The target is a DUF488 family protein from a Chloroflexota bacterium, and the sequence used may be just one domain of it. Its site is a largely hydrophobic helical surface bordered by a strand and a loop. The binder is an antibody Fv. Structures and binding changes alike come from computer prediction, not from the laboratory.

Target sequence: MKLTVSNLLEIPDIASLRVLVARKWPGLRAKEEVDQWDPDLAASAELSHLLTSKRISESKFVEQYRKELESNYSLVPWLAAIANNSGLTLVFDPSDPTTEVCVKILAEQVSVSSS

Starting design: VH: DVQLQESGPSLVKPSQTLSLTCSVTGDTKGLPFWSWIRKFPGNRLEYMGFVYLKGFSDYNPSLKSRISITRDTSKNQYYLDLNSVTTEDTATYYCANLSKGYWGQGTLVTVSA VL: DIVLTQSPATLSVTPGNSVSLSCRASQSISRKLHWYQQKSHESPRLLIKYASELLSGIPSRFSGSGSGTDFTLSINSVETEDFGMYFCQQVAEANLTFGGGTKLEIK

Backbone model:
């Protein structure tokens, strides 16, 4: 299985599908750096706001994000299939630090699903 | 608003390849997975597989030896090819985005001599 | 493959009465089960995600429950527009599977 997590600004030159995990499209730079944008993988605006405004801890954010992620049926097993066959790079947008937390949790979930 | 429409032949002979097209209209940005599902006489639904933006596909293991699901990146179209069909492949074929619950209207394909 | 067994195969009900439809999985799938409605000559319509999450626009008389292997779709006070086929679908594996369906028909 080829599964990588990368910063949008520092994507390595590797042969894999580059999927942006962000709720909002960050503009022209991302068009050339990623193959696909999948906003449903990112935390909701409400949950992201709670974390950035410091109204919840990171551990509570992770707990709620896992619940949100599970509402996307078939997504995680399909990502594992991609990672096993073509390779997968999960890309976060550093201008939204909640996206880095999301891709780390998502990478963990994809790794468990591929076994 | 996203809409899906299946097209292709309604009659295919045994041993031939069944080929269908899914045409998608509307804004598909951020919708990377597209699937084919079929419904047999007797109302049994079967998931066939999906395609992802760069043409990566994954299939129901029961069909893997004779199925291909592909995308034309210059069009908003997805294709199903099912080789070596038999009368047991008679079904209504749907294309769908299962993450959002978008389904085409379905197209009945009859496999008959 | 994860096999979903729906029962009963056919359920006859007088409008205004309540019904429950069963779906049983061959192995635990947690809450990773969806419910669809399909009326004659229509495409499947997603009603419930993850066992109990009712989609926007679906009437509140629909509800879902269950976890693990046993799941129930309930319709409180059936209306004439509710007649048709109901399917469960598991989303625990990449190879998605559907139940055999329950036909809800007028008594």

Numbering runs sequentially along each chain. Binder positions are labelled heavy or light, and unlabelled residues are the target's. At the start, heavy F33, heavy F50 and light L96 gather around helical W78, and light H34, Y50 and V91 surround Y73 in the loop. Heavy Y52 reaches Q36 on the strand, and heavy K100 forms a salt bridge with D40.

The first mutant has three heavy edits: G to L at position 30, P to T at 32 and F to E at 56. The glycine grazes W37 and P39, the proline rests on Q36 and D38, and the phenylalanine covers I82 and N85. In essence, these edits push predicted binding upward, and the mutant becomes the working design. Heavy L30 lies against W37 and P39, heavy E56 meets L17 and I82, and heavy T32 hydrogen-bonds to D38. A hydroxyl suits a carboxylate better than a proline ring does, which may help, though no edit is tested alone.

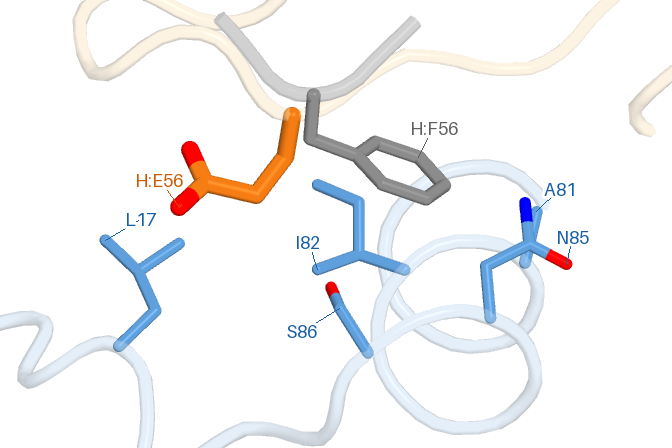
Heavy F to E at position 56, with the old side chain gray, the new one orange and target L17, A81, I82, N85 and S86 blue. In every panel, a dashed line is a polar contact in that particular model; the description keeps to bonds found in a majority of the models.

The next mutant changes E to F at heavy 56, L to W at heavy 98 and Y to L at light 50. The glutamate touches L17 and I82, the leucine touches Y73 and W78, and the tyrosine hydrogen-bonds to the backbone of S71, N72 and Y73. In terms of predicted binding, the mutant is impaired, and it is set aside. Heavy F56 reaches I82, N85 and S86, and heavy W98 keeps the leucine's partners, but light L50 meets only E70. Leucine has no hydroxyl to offer the loop backbone, a plausible cost.

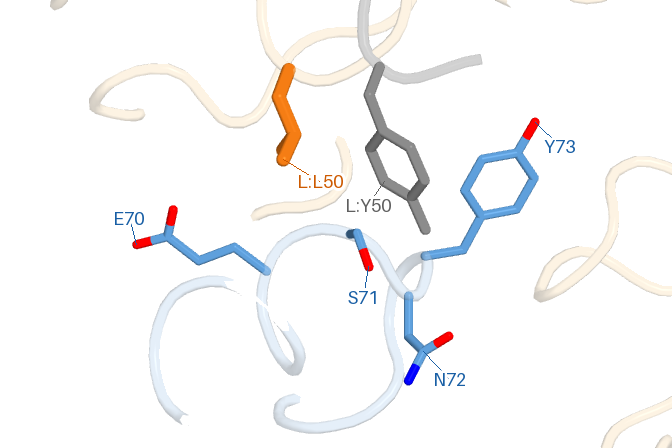
Light Y to L at position 50, beside E70, S71, N72 and Y73.

A single edit follows, L to N at heavy 30, where the leucine lies against W37 and P39. This mutant's predicted binding outperforms that of the working design, which it replaces. The asparagine keeps only the P39 contact, so contacts do not explain the gain. A polar side chain may simply sit more comfortably at this edge of the site.

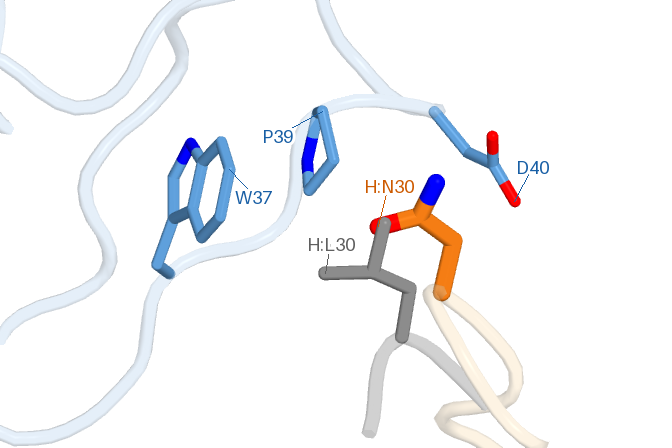
Heavy L to N at position 30, near W37, P39 and D40.

Another mutant changes V to S at light 91, where valine touches Y73 and makes a backbone hydrogen bond to S74. Modelled binding under this edit is about preserved, and the valine stays. The serine also touches Y73 and hydrogen-bonds to its backbone. Heavy Y47 gains a hydrogen bond to W78 while heavy K100 loses its salt bridge, so gains and losses may cancel.

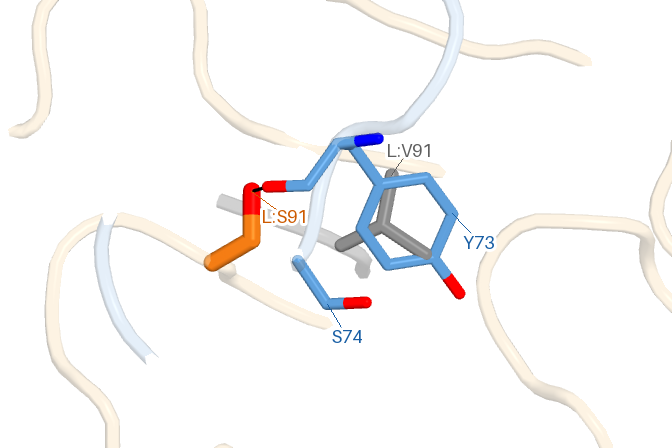
Light V to S at position 91, with Y73 and S74.

Next come N to W at heavy 30, D to T at heavy 58 and V to Y at light 91. The asparagine touches P39, the aspartate touches A81 and hydrogen-bonds to N85, and the valine sits by Y73 and S74. The computed verdict is detrimental, and the edits are dropped. Heavy W30 still reaches only P39, heavy T58 loses the hydrogen bond, and light Y91 extends to E70. The lost bond or the extra bulk beside the loop could be responsible.

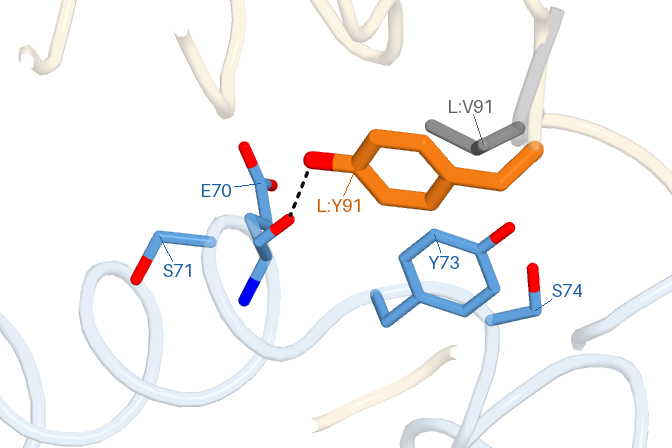
Light V to Y at position 91, among E70, S71, Y73 and S74.

The following mutant changes F to K at heavy 50, K to R at heavy 54 and Y to H at light 50. The phenylalanine contacts W78 and I82, the lysine contacts L17 and D35, and the tyrosine bonds to the loop backbone. For predicted binding, the combination is very harmful, and it is discarded. No reliable placement on the target emerges, so new contacts cannot be read. A charge against the hydrophobic helix is a likely burden, as is a shorter reach toward the loop.

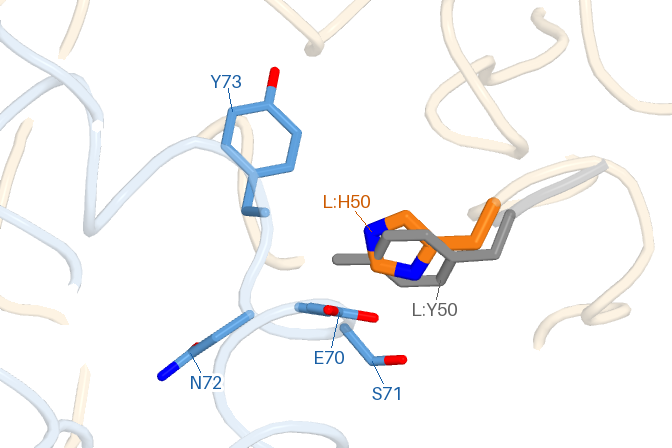
Light Y to H at position 50, overlaid on the earlier design's pose with E70, S71, N72 and Y73.

Now T to S at heavy 32 joins V to S at light 91 and A to V at light 92. The threonine hydrogen-bonds to D38, the valine contacts Y73 and S74, and the alanine skims S74 and P77. Together the edits move predicted binding upward, giving a new working design. Heavy S32 keeps the D38 bond, light S91 touches Y73, and light V92 just brushes P77 and S113. Heavy N30 shifts from P39 to D40. Since light S91 makes little difference alone, the gain probably involves the other edits or their combination.

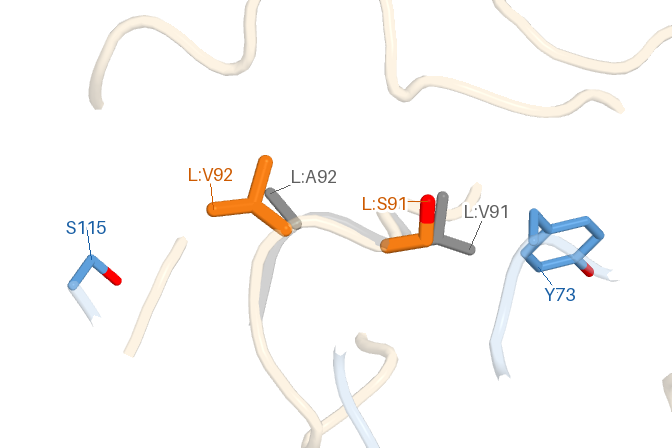
Light V to S at position 91 and A to V at 92, near Y73 and S115, with the old binder overlaid on the new pose.

The next edit is L to Y at light 96, whose leucine rests against W78. As modelled, the mutant's binding is impaired, so leucine is retained. The tyrosine touches Y73, S74 and W78 and hydrogen-bonds to S74, but heavy Y47 and light A94 each lose a contact with W78. The larger ring seems to disturb its neighbours' fit around the tryptophan.

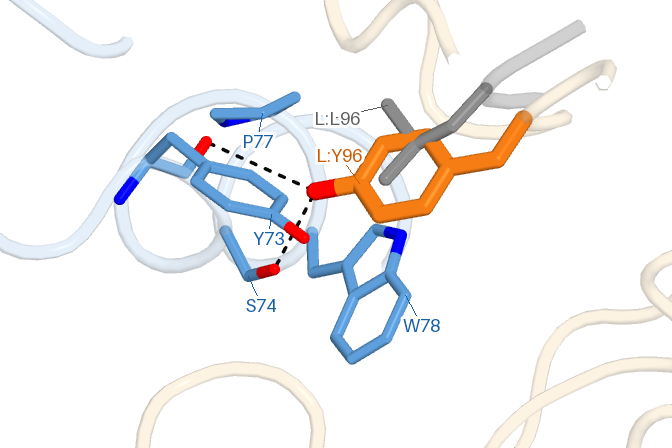
Light L to Y at position 96, with Y73, S74, P77 and W78.

Light 91, whose serine touches Y73, is then changed from S to F. In predicted binding, this mutant underperforms the working design and is not kept. The ring spreads over S71, N72 and Y73, while the hydrogen bonds from light Y36 to Y73 and from light K49 to the S71 backbone disappear. With serine and valine about equal here, and tyrosine part of an earlier setback, the position appears to prefer a small side chain.

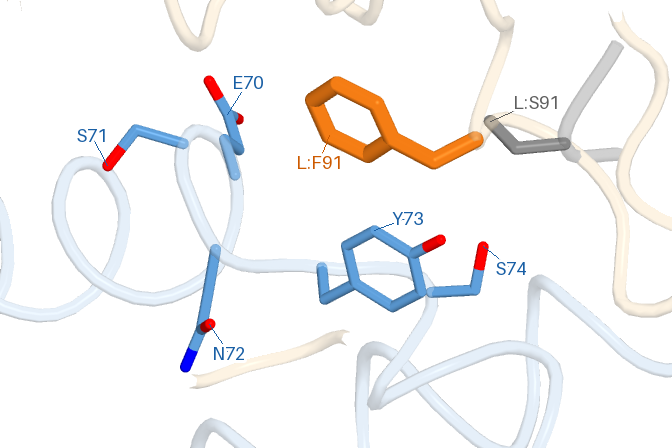
Light S to F at position 91, beside E70, S71, N72, Y73 and S74.

Three heavy edits follow: F to I at 33, S to Q at 35 and L to Q at 53. The phenylalanine spans L75, W78, L79 and I82, the serine grazes W78, and the leucine contacts Q36 and D38. Computed binding under these edits is severely impaired, and none is carried forward. Heavy I33 and Q35 each touch only W78, and heavy Q53 only Q36. The likeliest cause is that isoleucine cannot cover the hydrophobic patch as a broad ring does.

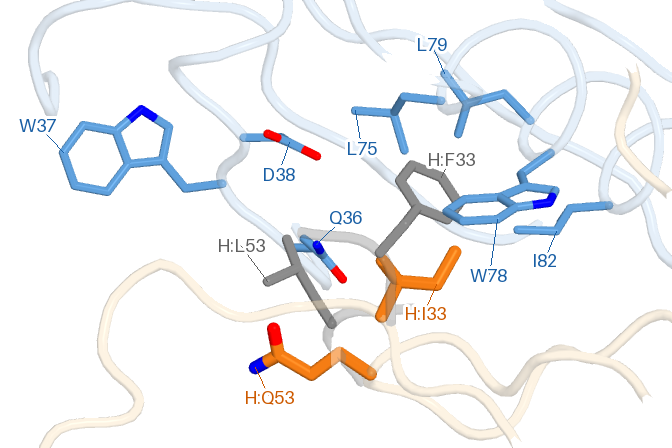
Heavy F to I at position 33 and L to Q at 53, with Q36, W37, D38, L75, W78, L79 and I82.

Another heavy-chain mutant changes L to N at 53, K to S at 54 and E to F at 56. The leucine touches Q36 and D38, the lysine makes a backbone hydrogen bond to Q36, and the glutamate meets L17 and I82. The predicted verdict is beneficial, and this becomes the working design. Heavy N53 hardly reaches Q36, heavy S54 keeps the backbone bond and adds L17, and heavy F56 covers A81, I82, N85 and S86. The heavy K100 salt bridge to D40 also returns. A ring plausibly suits this helix face, but an earlier mutant improves while losing it and another declines while regaining it, so its own contribution is unclear.

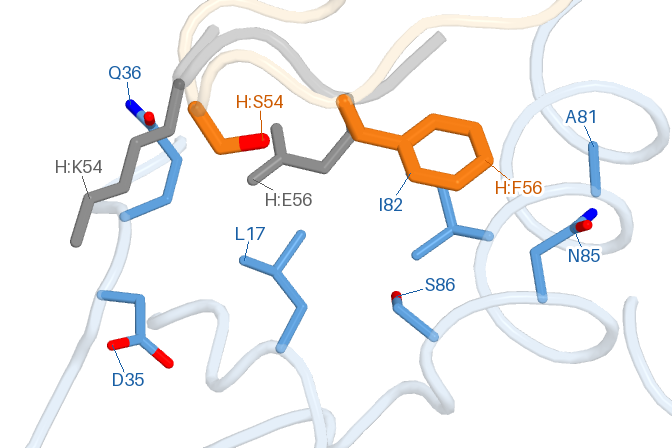
Heavy E to F at position 56 and K to S at 54, with L17, D35, Q36, A81, I82, N85 and S86.

The next mutant changes Y to D at heavy 52, S to K at light 91 and V to F at light 92. The tyrosine contacts L17, Q36 and I82 and hydrogen-bonds to D38, the serine touches Y73, and the valine brushes P77 and S113. For modelled binding, these edits are very harmful, and they are rejected. The prediction settles on no dependable arrangement. Aspartate would bring a like charge toward D38, and lysine may crowd Y73, though their effects cannot be separated.

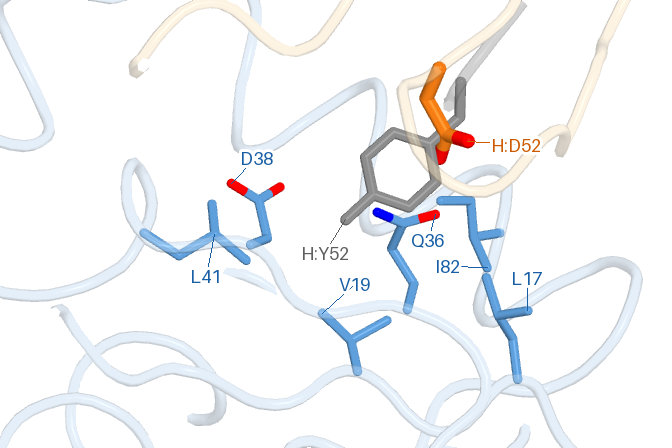
Heavy Y to D at position 52, overlaid on the earlier design's pose with L17, V19, Q36, D38, L41 and I82.

Then come heavy edits of F to Y at 56, S to L at 99 and K to N at 100. The phenylalanine lies on the helix around I82, the serine hydrogen-bonds to N72, and the lysine pairs with D40. These edits drive predicted binding sharply downward, so the working design stands. Heavy Y56 hydrogen-bonds to N85 and the A81 backbone, and heavy L99 contacts N72, S74, L75 and W78, but heavy N100 finds no lasting partner. Light E53 also comes close to the like-charged E70. That repulsion and the lost polar pairings may outweigh the additions.

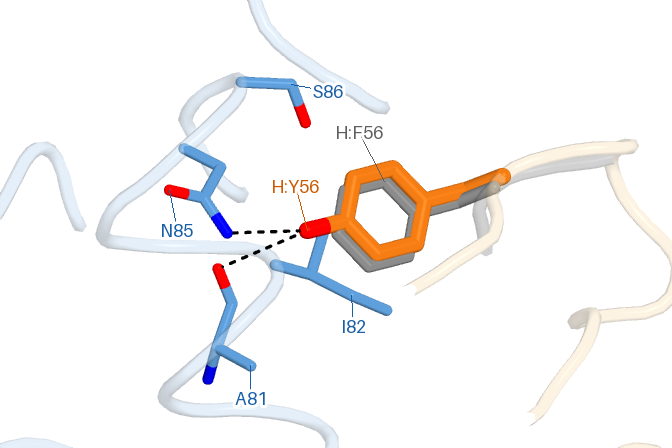
Heavy F to Y at position 56, beside A81, I82, N85 and S86.

Another mutant changes K to S at heavy 29, N to T at heavy 30 and V to A at light 92. The lysine skims P39, the asparagine touches D40, and the valine brushes P77 and S113. Binding is predicted to be impaired, and the mutant is set aside. Heavy S29 and T30 only graze P39 and D40, and light A92 holds no regular contact. Light A94 and L96 lose contacts with W78 and S74 respectively, so these peripheral edits may loosen the central fit.

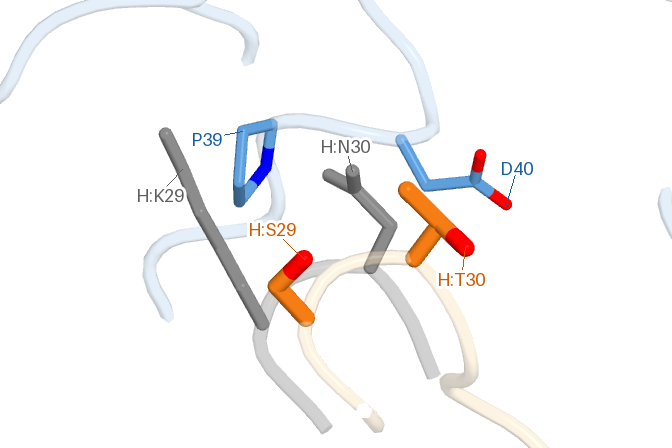
Heavy N to T at position 30 and K to S at 29, near P39 and D40.

Next, F to I at heavy 33 accompanies R to K at light 31 and A to S at light 94. The phenylalanine contacts L75, W78 and I82, the arginine grazes E70, and the alanine touches W78 and makes a backbone hydrogen bond to it. Predicted binding falls far short of the working design's, and the edits are discarded. Heavy I33 again reaches only W78, light K31 drifts out of contact, and light S94 loses the backbone bond. Two large losses sharing the isoleucine strengthen the case for the ring, although neither isolates it.

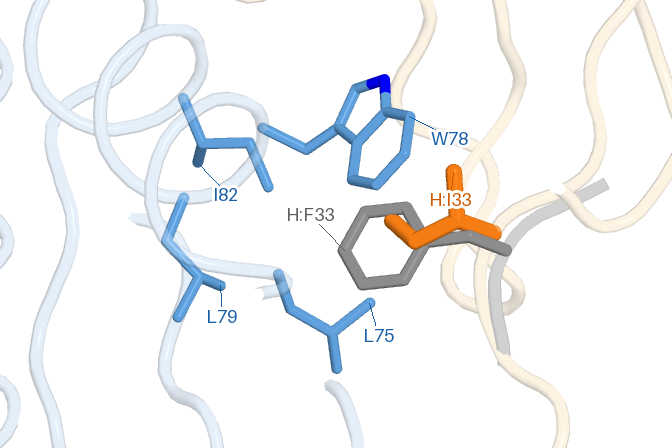
Heavy F to I at position 33, with L75, W78, L79 and I82.

A further mutant carries heavy edits of F to Y at 50, Y to R at 52 and N to R at 53. The phenylalanine rests on W78, the tyrosine bridges L17, Q36, D38 and I82, and the asparagine skims Q36. Expected binding under these edits is severely impaired, and they are dropped. The complex cannot be modelled with confidence. Mutants with either charge at heavy 52 have now fared badly, suggesting that the tyrosine's mix of ring and hydroxyl matters, though other edits are present each time.

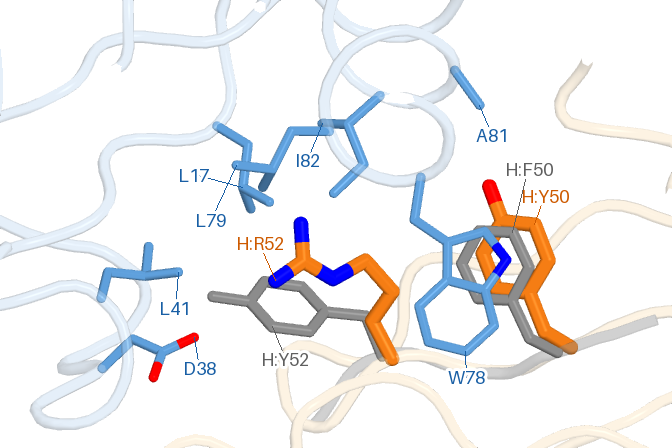
Heavy Y to R at position 52 and F to Y at 50, overlaid on the earlier design's pose with L17, D38, L41, W78, L79, A81 and I82.

The next mutant changes N to G at heavy 30, K to E at light 32 and V to A at light 92. The asparagine touches D40, the lysine has no persistent partner, and the valine brushes P77 and S113. The computed verdict is detrimental, leaving the working design in place. Heavy G30 makes a backbone hydrogen bond to D40, light E32 grazes Y73, and light A92 grazes S113. The heavy K100 salt bridge is lost, which may contribute. The light A94 and L96 contacts lost in the previous mutant with light A92 disappear again, hinting that valine supports this loop.

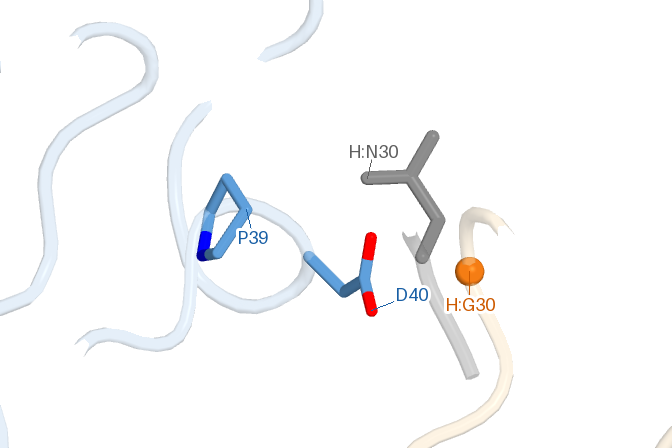
Heavy N to G at position 30, near P39 and D40.

The best design overall is therefore the working design, last changed at heavy 53, 54 and 56. It differs from the start by heavy N30, S32, N53 and S54 and light S91 and V92. Its predicted binding is far better than the starting design's, and its interface is modelled with confidence.

Final design: VH: DVQLQESGPSLVKPSQTLSLTCSVTGDTKNLSFWSWIRKFPGNRLEYMGFVYNSGFSDYNPSLKSRISITRDTSKNQYYLDLNSVTTEDTATYYCANLSKGYWGQGTLVTVSA VL: DIVLTQSPATLSVTPGNSVSLSCRASQSISRKLHWYQQKSHESPRLLIKYASELLSGIPSRFSGSGSGTDFTLSINSVETEDFGMYFCQQSVEANLTFGGGTKLEIK

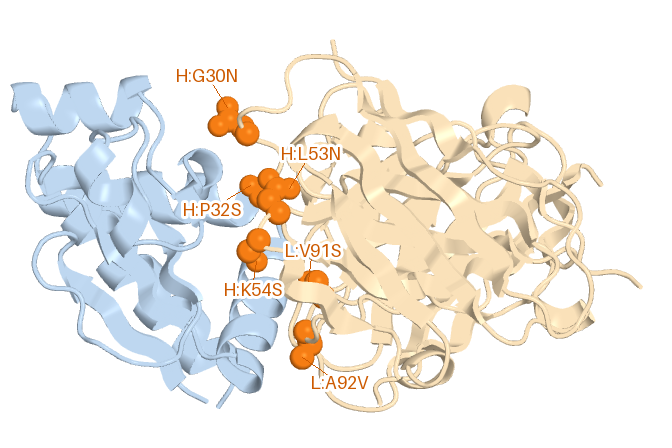
The whole final complex, with the target pale blue, the binder pale orange and side chains that differ from the start as orange spheres.

The predictions favor a binder that encloses W78 and Y73. On the helix, they favor phenylalanine at heavy 33 and 50, with leucine at light 96 and the backbone of light A94 completing the fit around W78. Phenylalanine at heavy 56 can cover the surface around I82. At the loop, they favor tyrosine at light 50 to bond with the backbone, and a small residue at light 91 that leaves room for light Y36 and Q89 to hydrogen-bond to Y73. Along the polar edge, they favor tyrosine at heavy 52 and a small hydroxyl-bearing residue at heavy 32 for D38, asparagine at heavy 30 and lysine at heavy 100 for D40, and serine at heavy 99 for N72.

Many of these preferences rest on grouped edits, and those at heavy 30, light 91 and light 96 are the only ones tested singly. The predictions discourage charges at heavy 50 or 52, loss of the ring at heavy 33, and aromatic bulk at light 91 or 96, where added contacts appear to displace more useful ones.